The target is a CarD family transcriptional regulator from a Myxococcales bacterium, or possibly one domain of it.

Target sequence: MHNTFKVGDKAVYPAQGVTEVCGIENQDVAGTKHLVYVLRVLGTNRKIMVPTSKVQSVGLREVIDDNEVEKVYGVLRQRPRRNTHQTWNRRYRQYVEKIKTGSVMDVAEVMRDLYRLKYDKPLSFGERKMLDMARHLLVKELTVAKDTNEEKIEEELHSILTKDIPKRKIEALLQESEDF

Starting minibinder sequence: QSLNAAASLSGEGVEVFLLFEKDGDEVEAYVSAFRGNGGNVQLEGTAPADENFEAKKEEFSKKVAAIAEKYADSDDYDAFKEDLEKAFKEFLQ

Folding the sequences together gives this model.
């Protein structure tokens, strides 16, 4: 069954993040009537309109449930493969594609890979931007899914992602990032 | 308050939805455009809520309808996006 949303519901729009249904409107376009969701991107005033006929094709979905949250954590616990033979341009395209899928598991993979990489080397501007995007998307959804706050989610993800990283690397990076 | 205007060639794979929300001397404008097999275009901006707004809105709506018709059978997402962005930028001025 395709998802049907009501005003007040949360919905996830691929690459844009968690939205809230602000309204459901009838629009008459060239003699054809459309039932349209008006979505507000959480944390902003930005609006996105999605006709009900396009929900599946754009990948609009419900916020993940508790079982899916546990699967996300499972993905985050896995160590990424070494890709010593891949160029940044190839990796960048793969990350962009994963973000565009709207799959929470794909977003988690991007965040995991880049979050852990920062303990091996300073991240480039492009790597930092991609990490910030993946983290923002994942943290926002987990915060809503677990009905909690972003600070608690950030702490939890840090703990999961750094469990098998030597403390000396964690402490070294923390001192380098003291620009609050 | 929402002010809705939309332009589309129905069922041919291009649909464009417009939303205008007046806030004092400004109008917040949003564009959500969909091509059946292509990517989606989401635009936002602010236009003056002056005496020229309704004329500019009508002109923009006509350009959007023409763009939707032009790309109704096209696979060229990049060209569609560029034309729509250009029309929207002109509208916001």
């Amino acid at each position: 069954m395709h998802n049907t949303f009501k005003v007040g519901d949360k919905a996830v729009y691929p690459a844009q993040g968690v939205t809230e249904v602000c309204g459901i409107e009838n629009q008459d376009v060239a003699g054809t009537k459309h039932l349209v969701y008006v979505l507000r991107v959480l944390g902003t005033n930005r609006k996105i309109m999605v006709p009900t006929s396009k929900v599946q094709s754009v990948g609009l979905r419900e916020v993940i449930d508790d079982n899916e949250v546990e699967k996300v954590y499972g993905v985050l616990r896995q160590r990424p493969r070494r890709n010593t033979h891949q160029t940044w341009n190839r990796r960048y395209r793969q990350y962009v594609e994963k973000i565009k899928t709207g799959s929470v598991m794909d977003v988690a993979e991007v965040m995991r890979d880049l979050y852990r990489l920062k303990y091996d080397k300073p991240l480039s501007f492009g790597e930092r931007k991609m990490l910030d995007m993946a983290r923002h998307l994942l943290v926002k959804e987990l915060t809503v899914a677990k009905d909690t706050n972003e600070e608690k989610i950030e702490e939890e993800l840090h703990s999961i992602l750094t469990k098998d990283i030597p403390k000396r690397k964690i402490e070294a990076l923390l001192q380098e990032s003291e620009d609050f | 308050q929402s002010l809705n205007a939309a332009a589309s060639l129905s069922g041919e794979g291009v649909e464009v939805f417009l939303l205008f929300e007046k806030d004092g001397d400004e109008v917040e404008a949003y564009v959500s455009a969909f091509r059946g097999n292509g990517g989606n275009v989401q635009l936002e901006g602010t236009a003056p809520a002056d005496e020229n707004f309704e004329a500019k809105k009508e002109e923009f709506s006509k350009k959007v309808a023409a763009i939707a018709e032009k790309y109704a059978d096209s696979d060229d997402y990049d060209a569609f996006k560029e034309d729509l962005e250009k029309a929207f930028k002109e509208f916001l001025q």

All structures and binding outcomes described here are computed predictions, and none comes from an experiment.

The first mutant, E21K/Y30K, gives a large predicted loss against the starting design, which serves as the baseline. In the baseline, binder Glu21 on strand 2 forms a salt bridge with target Lys47, while binder Tyr30 on strand 3 lies against target Arg46 and Lys47 and hydrogen-bonds to the backbone of Asn45. The mutant cannot be placed reliably on the target. Lysines facing this positive patch probably repel it, though the two substitutions cannot be judged separately.

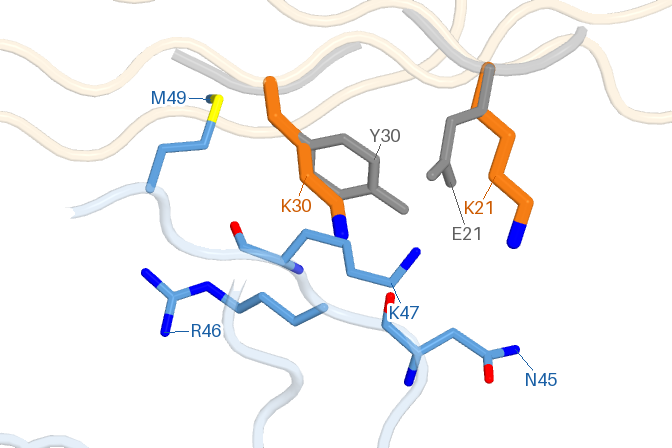
E21K/Y30K overlaid on the earlier pose near target Asn45, Arg46 and Lys47, with old side chains gray, new ones orange and target residues blue. Here and below, any dashes link polar atoms that lie close in one sampled model; only those that persist from model to model count as bonds in the text.

Y30D/N40M is predicted to weaken binding sharply, and its position on the target is also uncertain. Aspartate suits the charge of target Arg46 and Lys47 but lacks the broad ring that rested on them, which may matter more. Binder Asn40, on strand 4, only grazes target Tyr13 and Val58 in the baseline, and the share of the loss due to methionine is unknown. Neither substitution is kept.

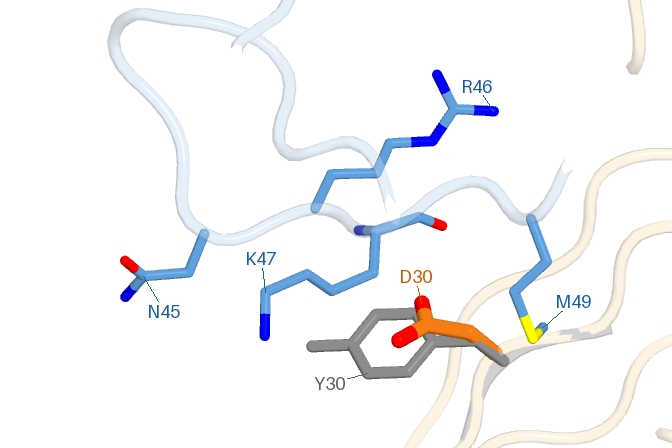
Y30D overlaid on the earlier pose near target Asn45, Arg46, Lys47 and Met49.

A6S leaves predicted affinity essentially unchanged. Binder Ala6, on strand 1, sits against target Val29, whereas the serine just brushes Gln27. That small hydrophobic contact seems dispensable, and the baseline keeps alanine.

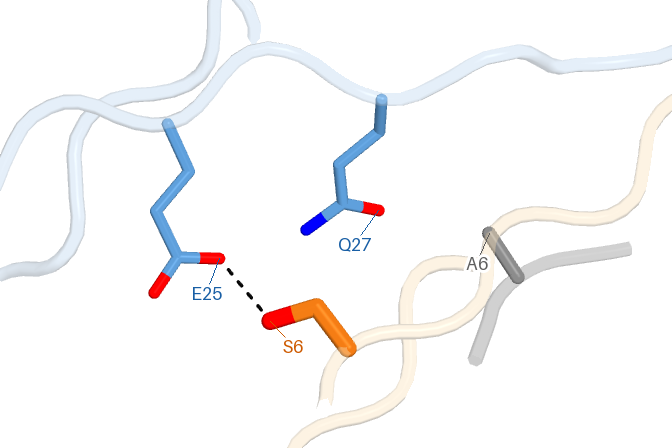
A6S near target Glu25 and Gln27, with the old binder overlaid on the new pose.

S8G is predicted to stabilize the complex and becomes the new baseline. Binder Ser8, in a loop, makes only a glancing contact with target Val29, and glycine has no lasting contact at all. Elsewhere, the backbone of binder Gly36 gains a hydrogen bond to target Lys54. A more flexible loop may let the binder settle differently, but the local contacts do not explain the gain.

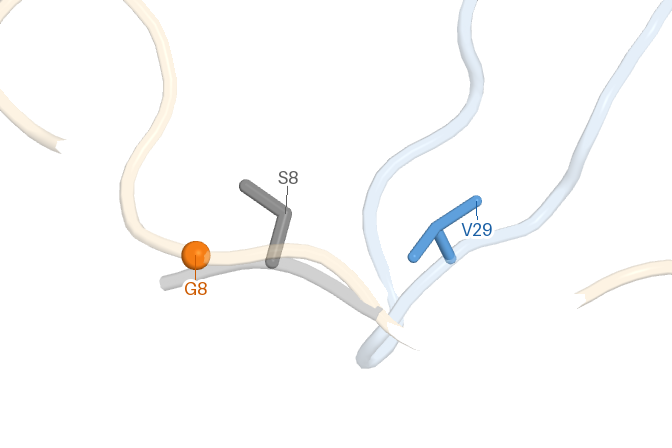
S8G beside target Val29.

With N4K/N40I, predicted affinity decreases. On binder strand 1, Lys4 forms a salt bridge with target Glu25, where asparagine had no persistent partner. However, binder Asn40 hydrogen-bonds to target Tyr13 in the current baseline, and isoleucine loses touch with the target. Binder Leu19 also comes away from target Lys47, while small contacts appear elsewhere. The lost hydrogen bond may outweigh the new salt bridge, and the pair is dropped.

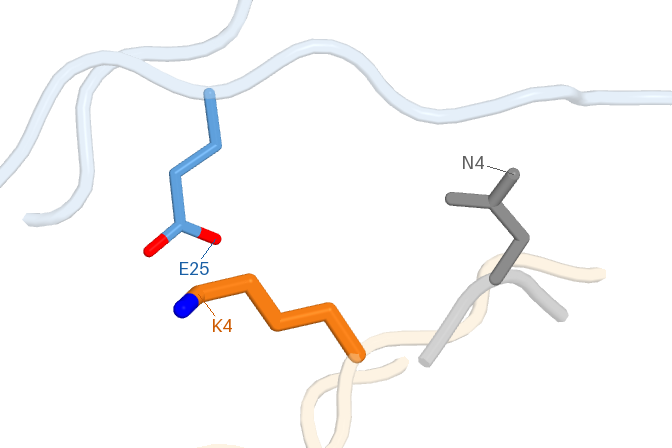
N4K near target Glu25, with the old binder overlaid on the new pose.

N40Y on its own is predicted to diminish binding. The binder's new tyrosine only skims target Tyr13 instead of hydrogen-bonding to it, and an added contact between binder Phe34 and target Lys54 does not compensate. As with isoleucine, this suggests that the site prefers a compact polar side chain, so Asn40 stays.

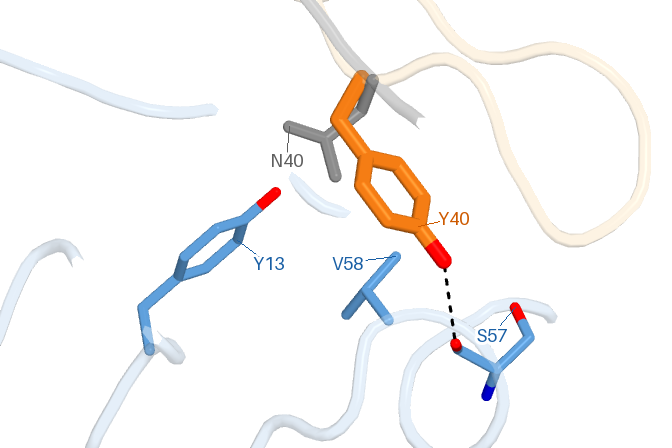
N40Y among target Tyr13, Ser57 and Val58.

E15L/L19R, both on strand 2, brings a predicted gain and is carried forward. Binder position 15 trades a salt bridge with target Lys54 for a leucine resting on target His34. Binder Arg19 keeps the leucine's contacts with target Lys47 and Met49, adds Val38 and forms a salt bridge with Glu25. Arginine plausibly fits because its long stem covers nonpolar surface while its tip reaches the acid. Binder Glu21 and Phe34 also pack more extensively, and neither substitution can be credited alone.

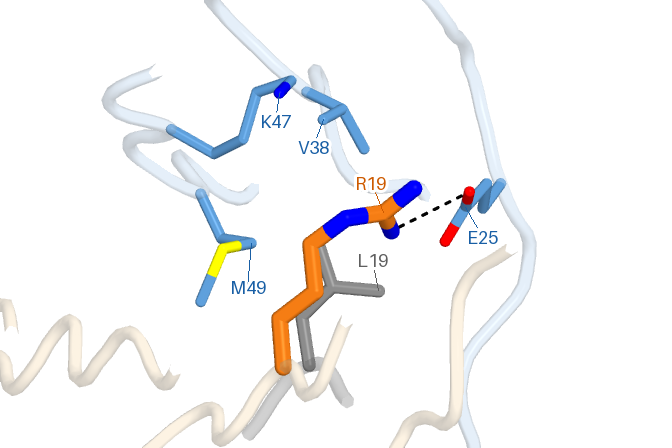
L19R with target Glu25, Val38, Lys47 and Met49.

L18M makes no appreciable difference to predicted binding. Leucine and methionine at this binder position on strand 2 both have only marginal contact with target Met49, so the interface probably has little way to tell them apart. The baseline retains Leu18.

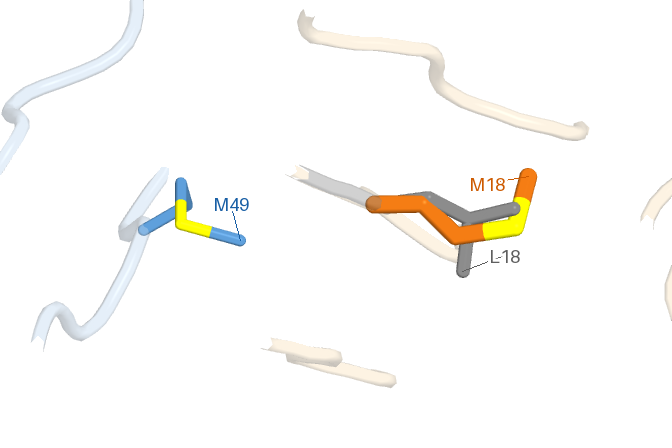
L18M beside target Met49.

Predicted affinity holds steady with S10A/Y30F, which is not adopted. In the binder loop, alanine gives up the faint contacts of Ser10 with target Ala30 and Thr32. Binder Phe30 still lies on target Arg46 and Lys47 but has no hydroxyl to bond with the Asn45 backbone. Binder Glu28 picks up a hydrogen bond to that asparagine.

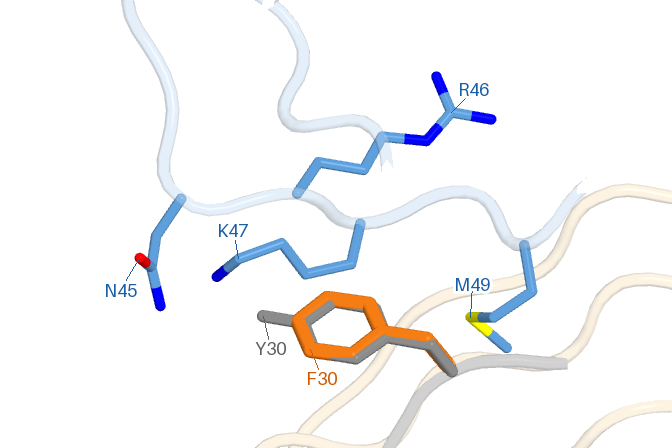
Y30F from the double mutant, near target Asn45, Arg46 and Lys47.

Y30F alone is likewise predicted to be neutral. The ring again covers target Arg46 and Lys47, and binder Glu28 again bonds to target Asn45, perhaps making up for the missing hydroxyl. Together with the lysine and aspartate mutants, this points to the aromatic ring as the useful part of binder Tyr30, which remains in the baseline.

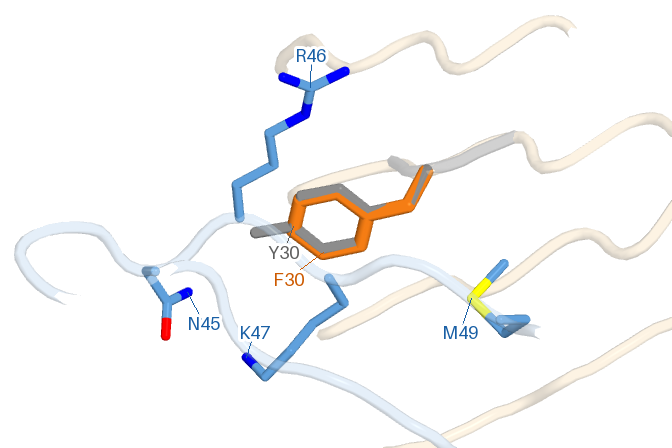
Y30F near target Asn45, Arg46, Lys47 and Met49.

L9F yields neither a predicted gain nor a loss. Binder Leu9, in the loop, has no sustained contact with the target, and phenylalanine only just reaches target Val29. The larger ring apparently buries too little surface to help, and it is not kept.

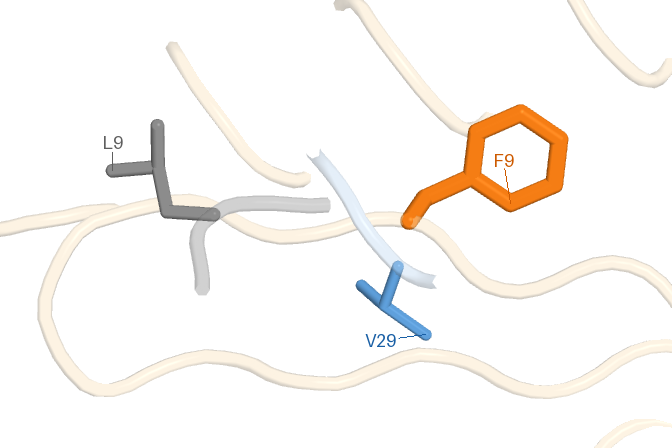
L9F near target Val29, with the old binder overlaid on the new pose.

A6S, now on the baseline carrying S8G/E15L/L19R, again has no clear effect on predicted binding. This time the binder's serine stays against target Val29, as alanine does. Either small side chain seems acceptable, and Ala6 is left in place.

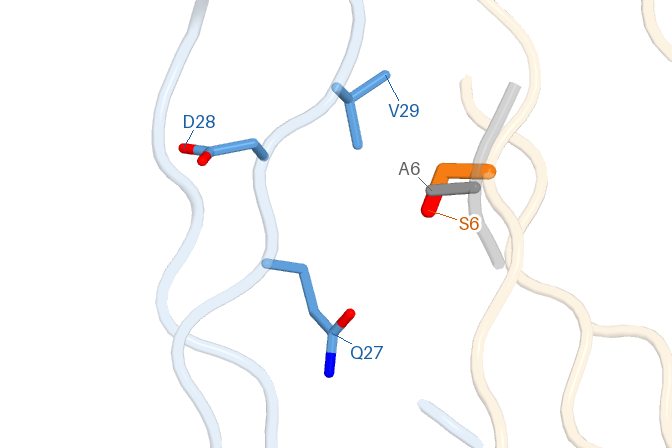
A6S beside target Gln27, Asp28 and Val29.

F17K/L18F is predicted to destabilize the complex severely, and no dependable binding arrangement emerges. In the baseline, binder Phe17 on strand 2 nestles among target Gln27, Val29, His34, Val36, Met49 and Pro51, while binder Leu18 is peripheral. Putting a charge into that largely nonpolar patch is the likelier cause, although a bulky ring at position 18 could also disturb the binder's fold. Both substitutions are discarded.

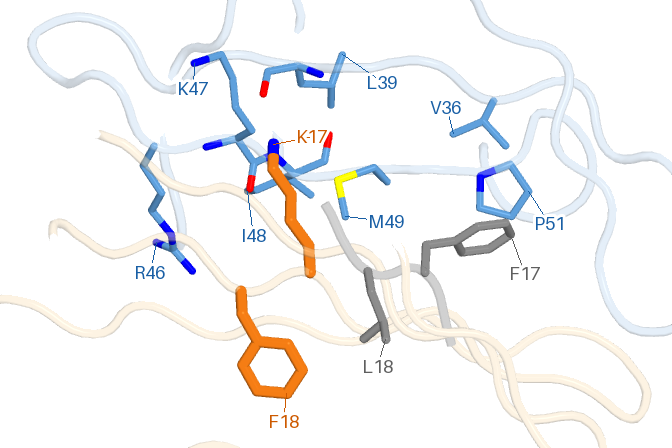
F17K/L18F overlaid on the earlier pose near target Val36, Lys47, Ile48, Met49 and Pro51.

For S10N, predicted affinity stays about level. The asparagine loses the light contacts that binder Ser10 has with target Ala30 and Thr32, while binder Ser2 and Asn4 gain hydrogen bonds to the backbone of target Asp28. As with alanine, this loop position seems to matter little, and the baseline is unchanged.

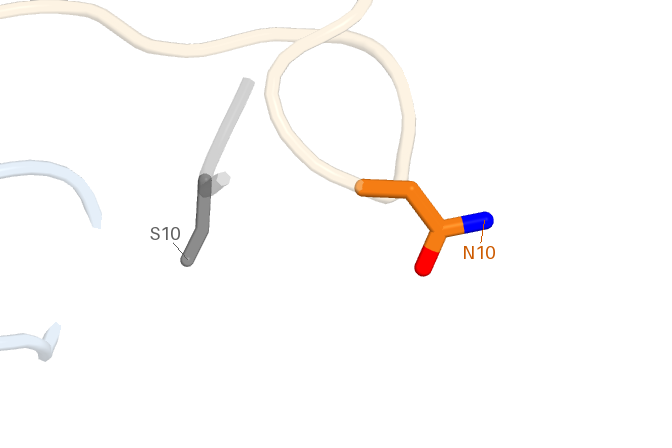
S10N, with the old binder overlaid on the new pose and no target residue close enough to be drawn.

Y30F/Q42W results in a predicted loss and is set aside. On binder strand 4, Trp42 spreads over target Tyr13, Gln16, Arg46 and Ile48 and makes a backbone hydrogen bond to Arg46. Yet the hydrogen bonds from binder Gln42 and Asn40 to target Tyr13 both disappear. Binder Phe30 now rests only on target Lys47, and binder Arg19 stops packing on that lysine while their like charges sit close. Since Y30F alone is neutral, the tryptophan is the probable cause, perhaps by crowding its neighbors out of position.

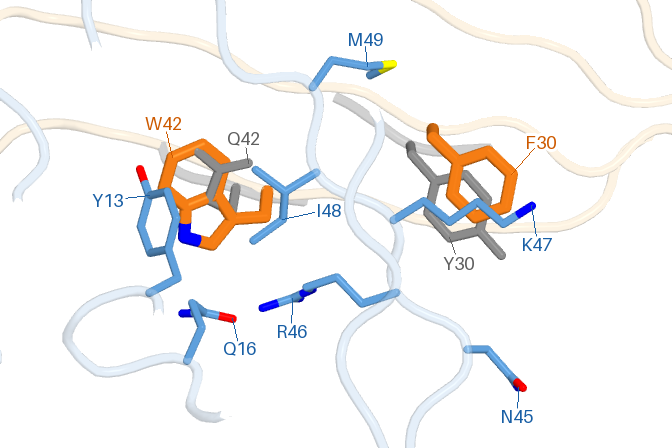
Y30F/Q42W with target Tyr13, Gln16, Arg46, Lys47 and Ile48.

N4F/E44S is predicted to bind about as well as the baseline and is not retained. Binder Phe4 lacks the contact that Asn4 now makes with target Gln27. On strand 4, binder Ser44 still touches target Arg46 but gives up the glutamate's salt bridge, while binder Gln42 gains packing against target Tyr13 and Ile48. Either that salt bridge contributes little or the other changes offset its removal.

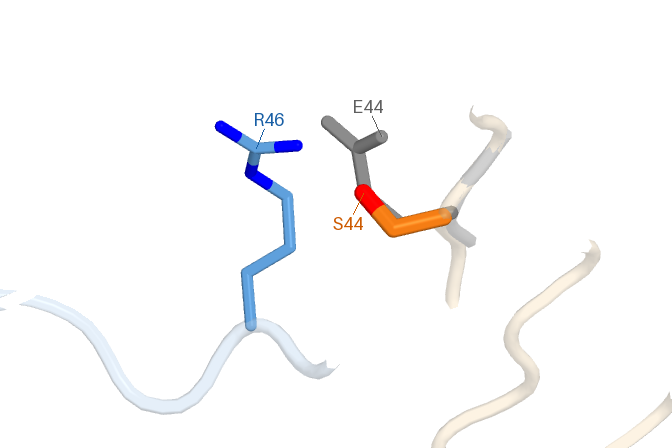
E44S beside target Arg46.

R19Y/E21P is predicted to weaken binding. Binder Tyr19 preserves the packing on target Val38, Lys47 and Met49 but cannot form the salt bridge with Glu25, and binder Pro21 loses the glutamate's pairing with target Lys47. Binder Leu3 makes new contacts with target Glu25, Gln27 and Val36, while binder Phe17 slips off target Val29. The missing charge pairs may explain the loss, as may proline distorting the strand. The baseline keeps Arg19 and Glu21.

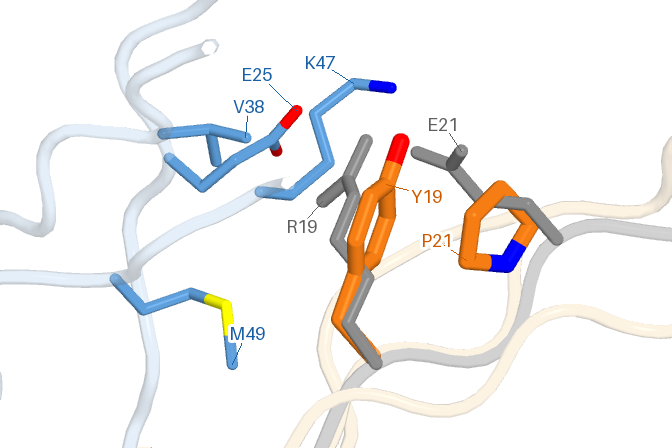
R19Y/E21P with target Glu25, Val38, Lys47 and Met49.

Under F17S, predicted affinity decreases, so the phenylalanine stays. Binder Ser17 hydrogen-bonds to target Gln27 and touches Met49, but abandons Val29, His34, Val36 and Pro51. Binder Leu15 gains a contact with target Pro51 without repairing the loss. This single substitution supports the idea that the patch needs a large hydrophobic side chain.

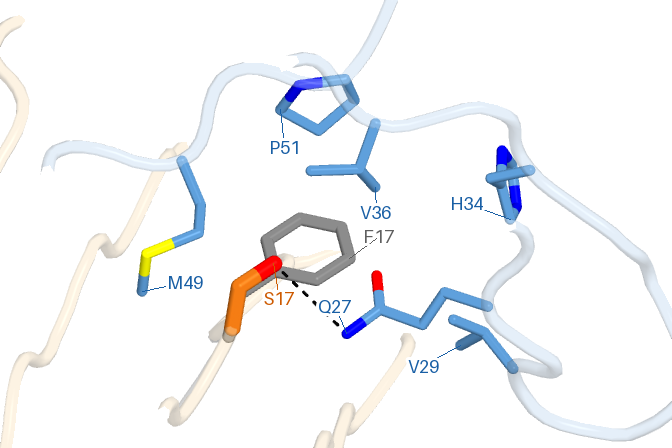
F17S among target Gln27, Val29, His34, Val36, Met49 and Pro51.

The best design overall carries S8G/E15L/L19R, with a large predicted gain over the start and a confidently modelled interface.

Final sequence: QSLNAAAGLSGEGVLVFLRFEKDGDEVEAYVSAFRGNGGNVQLEGTAPADENFEAKKEEFSKKVAAIAEKYADSDDYDAFKEDLEKAFKEFLQ

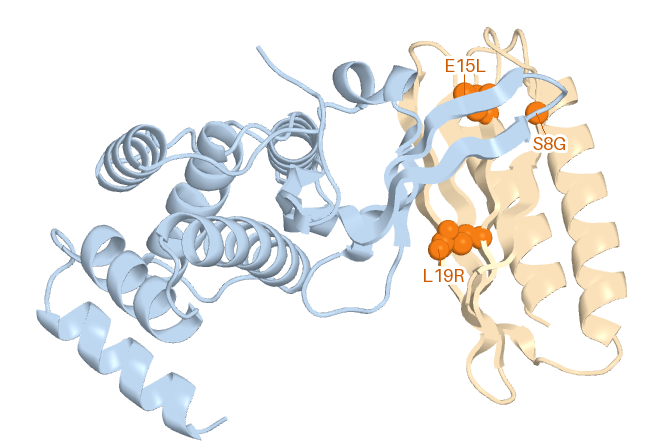
The final complex, with the target pale blue, the binder pale orange and side chains that differ from the start as orange spheres.

Against this target, the predictions favor a binder sheet that covers the nonpolar surface around target Met49 and pairs with the polar groups at its rim. Binder position 17 is best served by a large hydrophobic ring, and position 30 by tyrosine or phenylalanine lying on target Arg46 and Lys47. Binder Phe34 also packs broadly around target Pro51, and binder Ser32 bonds to the target's Met49 backbone, though neither is varied here. At the rim, the favored binder residues are Arg19 facing target Glu25, Glu21 facing target Lys47, and Asn40 and Gln42 hydrogen-bonding to target Tyr13. Binder Gly8 helps for unclear reasons, and Leu15 is supported only together with Arg19.

Binder positions 6, 9 and 10 tolerate the substitutions tried, as do 4 and 44 when changed together. The predictions argue against small or charged residues at 17, bulky or hydrophobic replacements at 40 and 42, and, less certainly, losing the ring at 30 or placing lysine or proline at 21.